# Learning an antibody interface on a SnoaL-like domain, one design at a time

The target is a SnoaL-like domain-containing protein from Rhodobacter.

Target sequence: MGKLDILRDWYDRVWIAGDLDAINDFFPQGTEATGIMPGLSLAPRDFAEFIPLMRSLVTDLRYEVLRHAEGDDWLWALLRFQGKTRRDHRPIDVSSQVAVRFTGDRFAEAYNMTDMITFFEQIGALPEQAMALCLMGEQLR

Starting antibody, heavy-chain and light-chain variable domains: VH: QVQLVESGGGLVKPGGSLRLSCVSSGFDFEFFKISWVRQAPGGGLEWVANIDLQGGKKYYVDSVKGRFTSSRDNTKNSLFLQLNSLRAEDTGIYYCTRIFLFGDNWGQGTLVTVSS VL: DVVLTQSPLSLPVILGQPASISCRSSQSLLDDDGSNQLNWFQQRPGQSPRRLIYKASKRDSGVPERFSGSGSGTDFTLEISRVEAEDVGIYYCMQDLDHTYTFGQGTKVEIK

The predicted pose of the binder on its target:
């Protein structure tokens, strides 16, 4: 199974199907994902809480791999995540990048950059064009 | 707004039974582990029970095993704690709580008094 | 069974001065993933509890920077760098290593 196939299996089983028992098939002990929350790395037990939290905000979650590249033990992927807000069924459409180092068929090291500003605008937690407002000198309250 | 509301407490004699309820709003129970924690008058906190988000796994403090049963109805955002064979030492305020990676939410508690 | 022992049980403090609370566990709280599963809770008079610290040292959102947690394995500390009047209450450590939780006895903090 290639690196991209393993990454797809991770999203399909854990994020799409919500199978939290599958997390251990991908993460060995001591592995952390960074870049999701400022100052916070997510270990496997943290994903068991984080994934349901995110799925509580979204329905009809789906993804598309737009680009990918491999080198040595690493896979980089550019992804598009789509779905609907759970409460009022508005569209969600955000991009994400992930860089994963593998040991065999398992994740050894992971870095994630997801467009969370757009996500929070789409669920109504931030005003529209929050990034532009901040760049113009607004302090969002 | 996220809210947990407990109910069903009251005065009961030793050996009696009560059924506590917890209703959530502002989040869906089905995505979270929920706990029961109690506090005797003038006393400390004691964890009582956990029920996982997948519904099948339930855990209890040893002092209540065989007497208390937790359950959930995710379609009604409701959690239940059946208290049987109550003893004086079960007296206290019973909280339902969501304790998770990014924070915690607690109800106001419901008072259970076990007295002859 | 995991037992958490707090000391002191009563802690009179002076406004503006530091304060420190110890929690000792009968078993290691270090999880296989390298995290210490020890939490600190505050209960102000007449209120429900509120978590301050998780994973021994990480502050919850909205918790003032004057609160910090440290420790690993079996010995943990909560520190308040400069005590304020609103810090009066009872502080509990709590372990969540496995499927069952344990609270310490609590430490009552009050202003001298």

No laboratory measurements were used here: the structures and the binding effects are all computational predictions.

## Heavy-chain D28→N with L101→T

True or false: heavy-chain D28→N and L101→T together strengthen binding to the target, compared with the starting design? (Residues are numbered sequentially along each chain.)

False; binding is predicted to get much weaker, so the starting design stays the incumbent. In CDR-H3, L101 rests against the target's D46 and E49, and its backbone hydrogen-bonds to E49. D28, in CDR-H1, only comes near the target's R86. With both mutations the model no longer settles on a placement, so there are no new contacts to read. Threonine is smaller and more polar than leucine, which may cost contact, but the pair can't be separated.

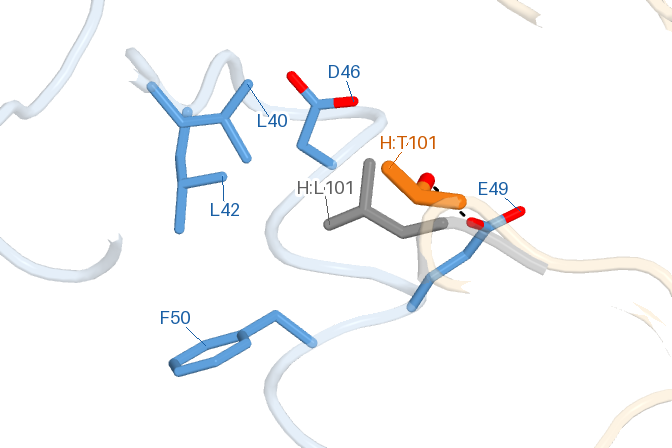
Heavy-chain L101→T, with the old side chain in gray, the new one in orange and the target's L40, L42, D46, E49 and F50 in blue. These views use one predicted model apiece and draw its polar contacts as dashes; the text goes by what most predictions agree on, which may be fewer bonds.

## Heavy-chain D52→G with F100→N

Assume heavy-chain D52→G and F100→N were introduced. Is binding to the target predicted to drop?

No, it's predicted to rise, and both mutations carry forward in the new incumbent. The contacts don't explain why. D52, in CDR-H2, has no steady target contact before or after. In CDR-H3, F100 gives up its packing against the target's L53, and N100 merely approaches E49. Nearby, heavy-chain L101 picks up the target's L40 but no longer presses on E49, while F102 lets go of L40. Neither mutation can claim the credit alone.

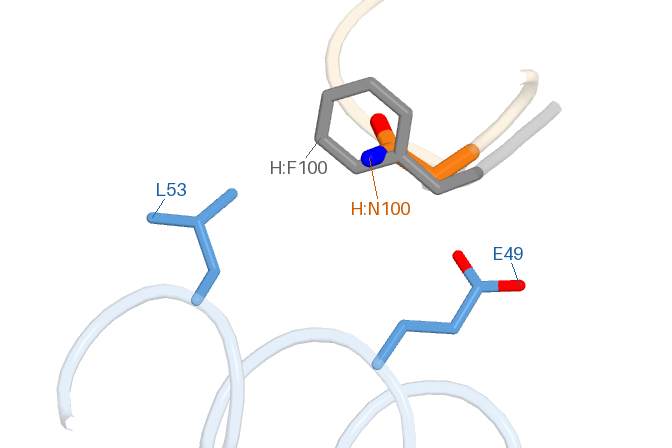
Heavy-chain F100→N beside the target's E49 and L53.

## Heavy-chain D28→Y with F31→M

Can I order heavy-chain D28→Y and F31→M without worrying about losing binding?

No, binding likely drops, and by a lot; the incumbent stays. Both positions are in CDR-H1. F31 lies against the target's P52, R55, S56 and R86, while D28 only nears R86. The model finds no dependable placement for the double mutant. Methionine is greasy but has no aromatic ring, and that loss may matter beside R55 and R86, though Y28 could equally be to blame.

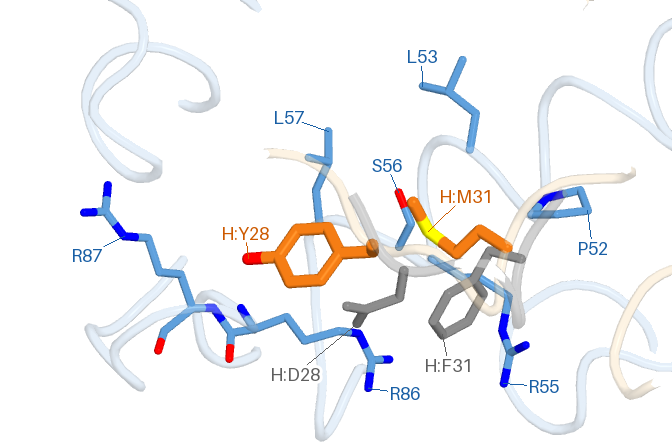
Heavy-chain F31→M and D28→Y laid onto the earlier design's pose, near the target's P52, L53, R55, S56, L57, R86 and R87.

## Light-chain S35→H with Q37→R

Any binding penalty from light-chain S35→H and Q37→R?

None; it's a predicted bonus, and both CDR-L1 mutations join the incumbent. S35 touches nothing steadily, whereas H35 hydrogen-bonds to the target's E32. Q37 packs against the target's R45, and R37 instead puts a second positive charge near it. Around them, light-chain D32 gains a salt bridge with R45, and the side chain of D33 a hydrogen bond to R45's backbone. That extra acidic contact with a positive residue may help, but the design doesn't show which mutation matters.

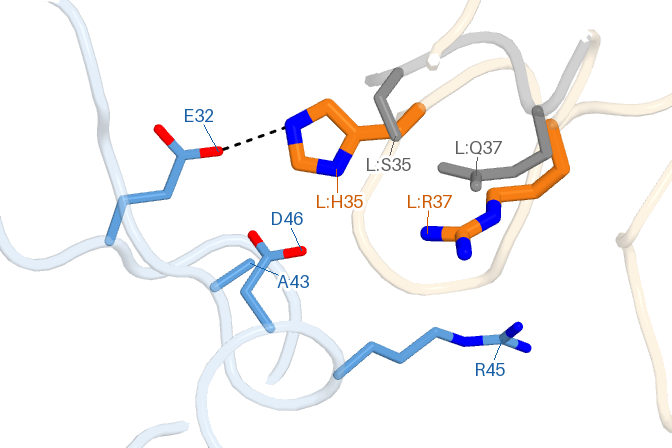
Light-chain Q37→R and S35→H near the target's E32, A43, R45 and D46.

## Heavy-chain F31→H with light-chain D32→S

True or false: heavy-chain F31→H and light-chain D32→S strengthen binding to the target?

False; binding is predicted to get much weaker, and the incumbent stays. In CDR-H1, F31 covers the target's R55, S56 and R86, but H31 keeps only S56. In CDR-L1, S32 still meets the target's Q29 but loses D32's salt bridge with R45. Histidine is aromatic too, yet smaller and more polar than phenylalanine, which may be why it covers less. How much of the drop belongs to S32 is unknown.

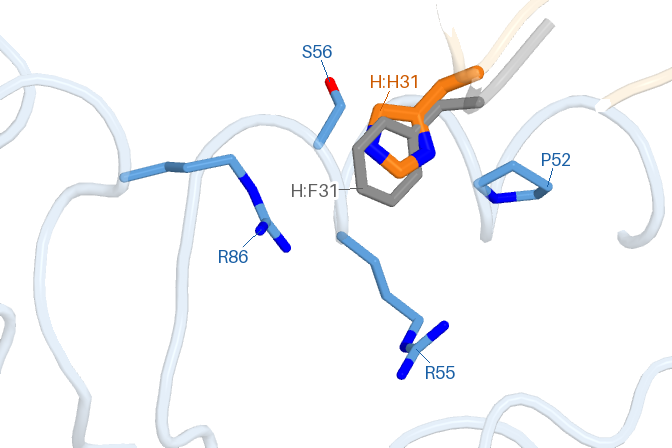
Heavy-chain F31→H near the target's P52, R55, S56 and R86.

## Heavy-chain N100→H

Assume heavy-chain N100→H were introduced. Is binding to the target predicted to drop?

No, it's predicted to rise, and H100 carries forward. This mutation stands alone, so the gain is its own. In CDR-H3, N100 only comes near the target's E49. The side chain of H100 hydrogen-bonds to E49's backbone and packs against both E49 and L53. A larger ring that can also hydrogen-bond probably suits this spot, with a greasy neighbor on one side and a polar one on the other. The gain comes even though light-chain D32 loses its salt bridge with the target's R45.

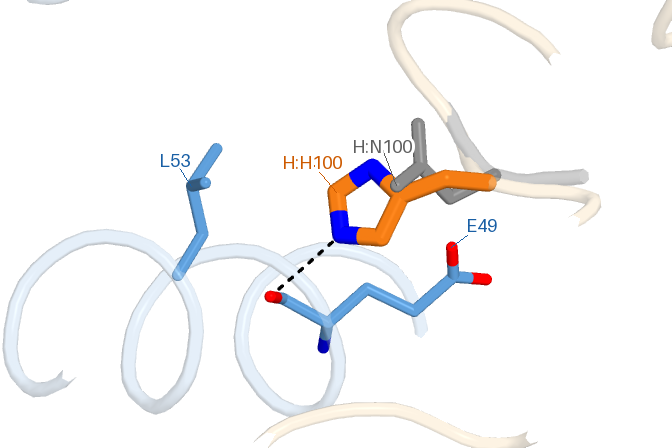
Heavy-chain N100→H beside the target's E49 and L53.

## Heavy-chain L53→F with light-chain K55→L

Can I order heavy-chain L53→F and light-chain K55→L without worrying about losing binding?

No, binding likely drops sharply, and the incumbent stays. In CDR-H2, L53 sits against the target's L20 and P52; F53 keeps L20 but loses P52. In CDR-L2, K55 forms a salt bridge with the target's D46, and L55 makes no steady contact. An uncharged leucine cannot pair with an acid, which may explain part of the loss, though the two mutations can't be told apart.

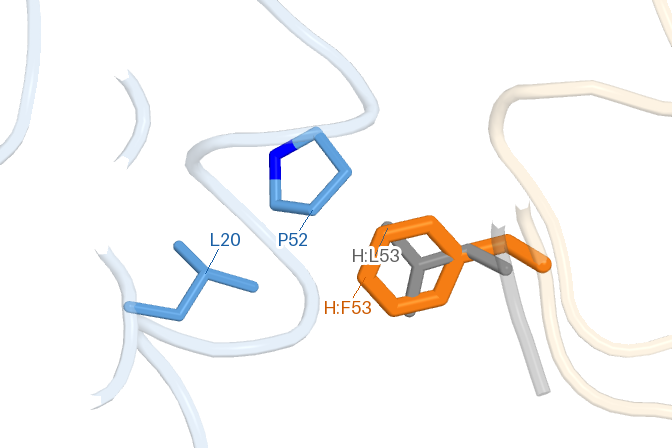
Heavy-chain L53→F near the target's L20 and P52.

## Heavy-chain F31→R with light-chain D33→E

Any binding penalty from heavy-chain F31→R and light-chain D33→E?

Yes, a large predicted penalty, and the incumbent stays. In CDR-H1, R31 gains hydrogen bonds to the target's S56 and to the backbone of L53, but gives up R55 and R86. In CDR-L1, E33 keeps D33's hydrogen bond to R45's backbone and shifts its packing from A43 to P44 and R45. Heavy-chain H100 also loses its hydrogen bond to E49's backbone. A positive side chain probably fits poorly near R55 and R86, but E33 may contribute.

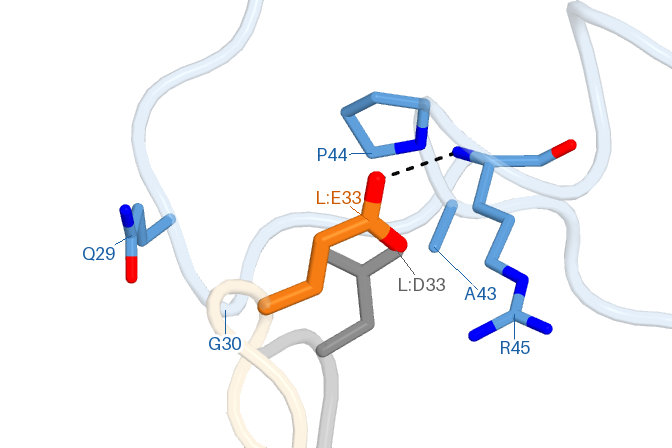
Light-chain D33→E near the target's Q29, G30, A43, P44 and R45.

## Heavy-chain F32→N with light-chain R37→W

True or false: heavy-chain F32→N and light-chain R37→W strengthen binding to the target?

False; binding is predicted to get weaker, and the incumbent stays. In CDR-H1, F32 packs against the target's L53 and S56, while N32 is left with only a loose approach to L53. In CDR-L1, W37 still lies against the target's R45, now without the clash of charges. Light-chain D31 loses its salt bridge with R45, and D33 loses its contacts with A43 and R45's backbone. Small, polar asparagine is likely a poor stand-in for a greasy ring beside L53, but W37 isn't cleared.

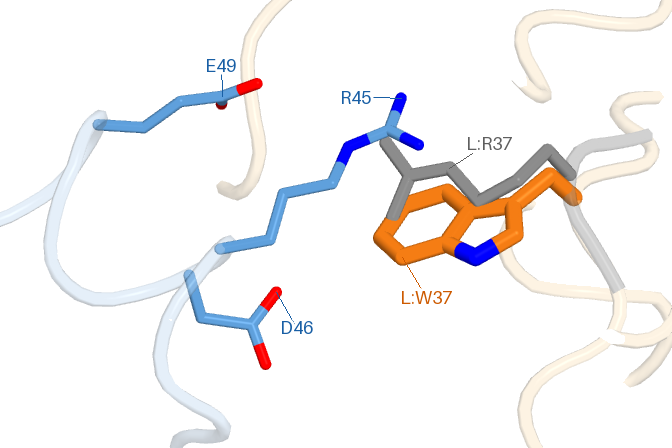
Light-chain R37→W near the target's R45, D46 and E49.

## Heavy-chain F29→I with L53→I

Assume heavy-chain F29→I and L53→I were introduced. Is binding to the target predicted to drop?

No, it's predicted to stay level, so the incumbent stays. In CDR-H1, position 29 has no steady target contact with either residue. In CDR-H2, I53 keeps the target's P52 but loses L20. Isoleucine is as greasy as leucine and about the same size, which probably makes the swap easy to absorb.

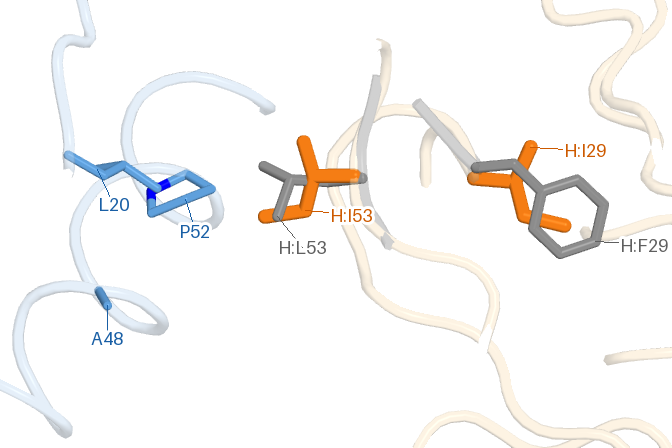
Heavy-chain L53→I and F29→I near the target's L20, A48 and P52.

## Heavy-chain F102→L with light-chain R37→K

Can I order heavy-chain F102→L and light-chain R37→K without worrying about losing binding?

Yes, binding should hold steady, though with no gain the incumbent stays. In CDR-H3, F102 fills a greasy patch of the target's M37, L40, F50 and L53; L102 keeps F50 and L53. In CDR-L1, R37's packing against the target's R45 disappears with K37. Light-chain D96 and L97 lose their backbone hydrogen bonds to R45, while D32 gains a salt bridge with it. Leucine is still greasy, which may be enough for this patch.

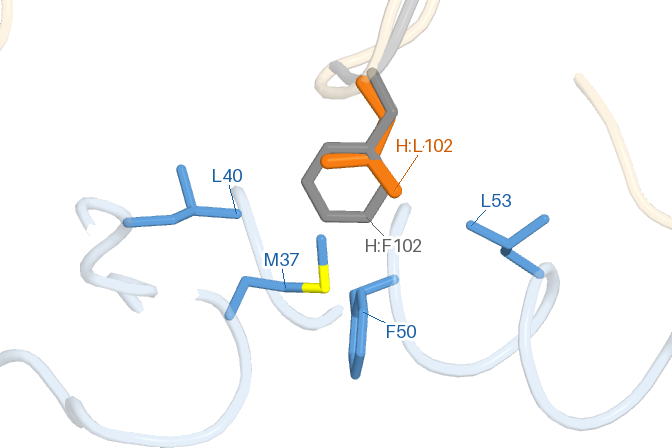
Heavy-chain F102→L near the target's M37, L40, F50 and L53.

## Heavy-chain H100→D with light-chain L97→D

Any binding penalty from heavy-chain H100→D and light-chain L97→D?

Yes, a large predicted penalty, and the incumbent stays. In CDR-H3, D100 loses H100's hydrogen bond to E49's backbone and its packing on the target's E49 and L53. In CDR-L3, D97 loses the backbone hydrogen bond L97 makes to the target's R45. Light-chain D32, D33 and D98 all gain salt bridges with R45, yet these don't rescue the design. An aspartate next to E49 sets two negative charges together, a likely part of the problem.

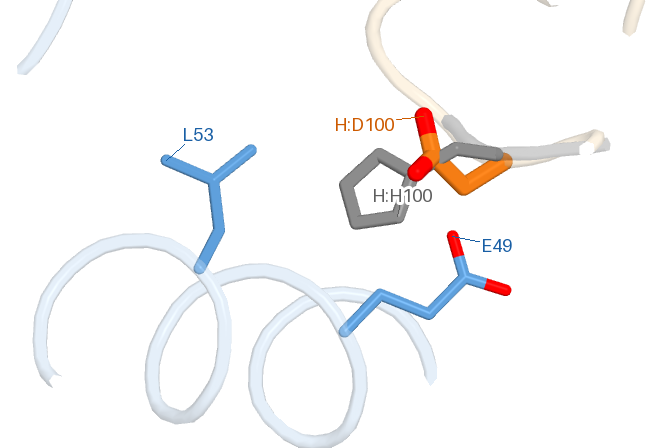
Heavy-chain H100→D beside the target's E49 and L53.

## Light-chain H35→N

True or false: light-chain H35→N strengthens binding to the target?

False; binding is predicted to be essentially unchanged, and the incumbent stays. In CDR-L1, H35 hydrogen-bonds to the target's E32. N35 loses that bond and only skims A43. Since nothing else changes, the bond to E32 probably adds little.

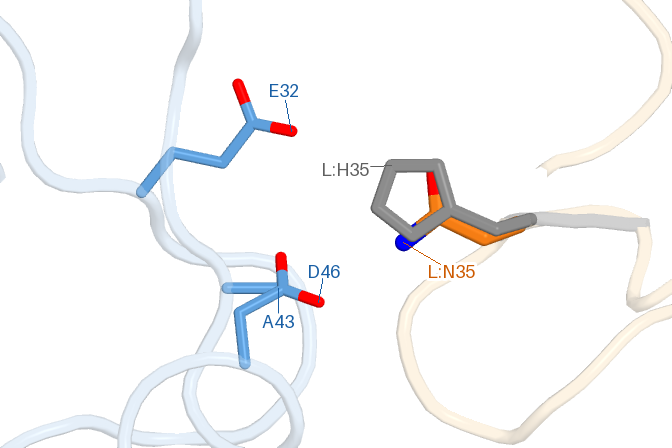
Light-chain H35→N near the target's E32, A43 and D46.

## Light-chain H35→D

Assume light-chain H35→D were introduced. Is binding to the target predicted to drop?

No, it's predicted to stay level, and the incumbent stays. D35 also gives up the hydrogen bond to the target's E32, and it places a negative charge near D46. Light-chain R37 and D96 lose contacts with the target's R45 as well. That none of this shows in the outcome suggests position 35 has only a light hold on the target.

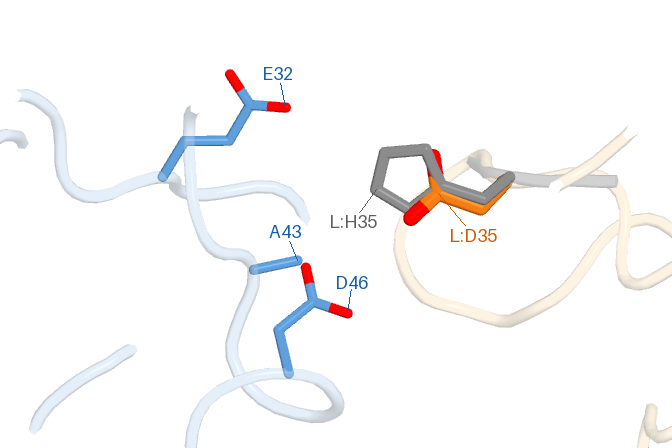
Light-chain H35→D near the target's E32, A43 and D46.

## Light-chain R37→Q

Can I order light-chain R37→Q without worrying about losing binding?

Yes, binding should hold steady, but it doesn't improve, so the incumbent stays. In CDR-L1, Q37 still packs against the target's R45 and removes the neighboring positive charge. Light-chain D33, however, loses its hydrogen bond to R45's backbone. The relief and the loss may roughly cancel.

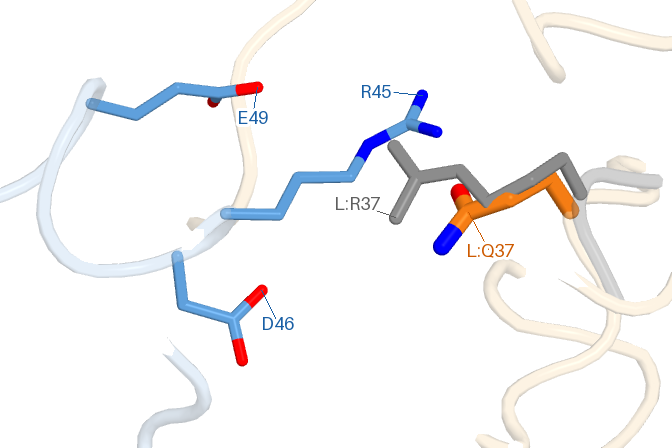
Light-chain R37→Q near the target's R45, D46 and E49.

## Heavy-chain F32→E with light-chain D33→F

Any binding penalty from heavy-chain F32→E and light-chain D33→F?

Yes, a large predicted penalty, and the incumbent stays. In CDR-H1, the new glutamate loses the target's S56 and only grazes L53. In CDR-L1, F33 moves onto the target's P44, giving up A43 and the hydrogen bond to R45's backbone. A charged side chain is probably a poor match for greasy L53, but F33 may share the blame.

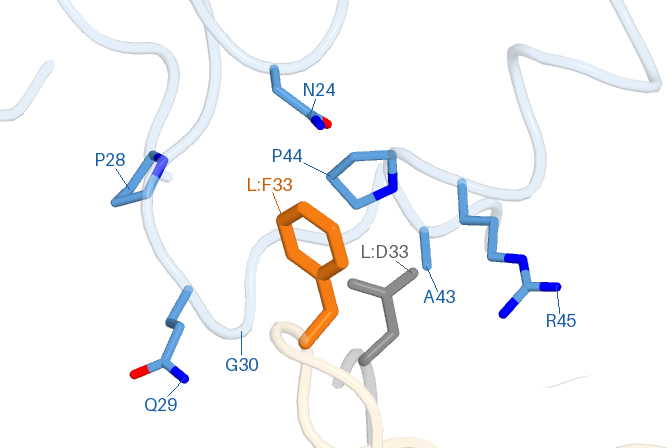
Light-chain D33→F near the target's N24, P28, Q29, G30, A43, P44 and R45.

## The design that comes out on top

The best design overall is the one completed by heavy-chain N100→H. It also carries heavy-chain D52→G and light-chain S35→H and Q37→R, and its binding is predicted to be far better than the starting design's.

Final design, heavy-chain and light-chain variable domains: VH: QVQLVESGGGLVKPGGSLRLSCVSSGFDFEFFKISWVRQAPGGGLEWVANIGLQGGKKYYVDSVKGRFTSSRDNTKNSLFLQLNSLRAEDTGIYYCTRIHLFGDNWGQGTLVTVSS VL: DVVLTQSPLSLPVILGQPASISCRSSQSLLDDDGHNRLNWFQQRPGQSPRRLIYKASKRDSGVPERFSGSGSGTDFTLEISRVEAEDVGIYYCMQDLDHTYTFGQGTKVEIK

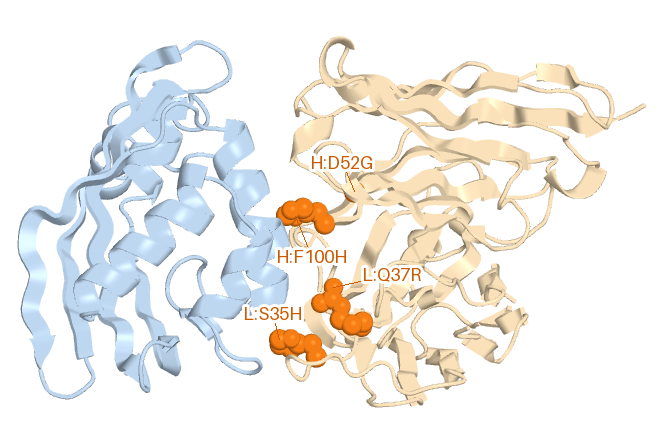
The whole final complex, with the target in pale blue, the binder in pale orange and the side chains that differ from the start as orange spheres.

## What this target wants from a binder

The predictions favor a greasy heavy-chain face. At position 31, phenylalanine is the safest choice beside the target's R55, S56 and R86: methionine, histidine and arginine all came with large predicted losses, though each had a partner mutation. At 32, keep phenylalanine against L53 and avoid asparagine or glutamate, with the same caution. At 53, leucine or isoleucine suits L20 and P52; phenylalanine is doubtful. At 102, phenylalanine or leucine can fill the patch around F50 and L53.

Heavy-chain position 100 gives the clearest lesson, because histidine beat asparagine as a single mutation. It wants a side chain that can both hydrogen-bond and pack beside E49 and L53; aspartate looks unwise. Next to it, leucine at 101 is worth keeping, although threonine was only tried with a second mutation.

On the light chain, the predictions favor keeping acids at 31 to 33 around the target's positive R45. Their individual contacts shift even between designs of equal predicted strength, so no single salt bridge looks decisive, and adding more is no cure for losses elsewhere. Lysine at 55, opposite D46, is also worth keeping, though its one replacement was paired. Positions 35 and 37 look forgiving: histidine, asparagine and aspartate are level at 35, as are arginine and glutamine at 37. That makes them places to adjust other properties, rather than places to look for stronger predicted binding.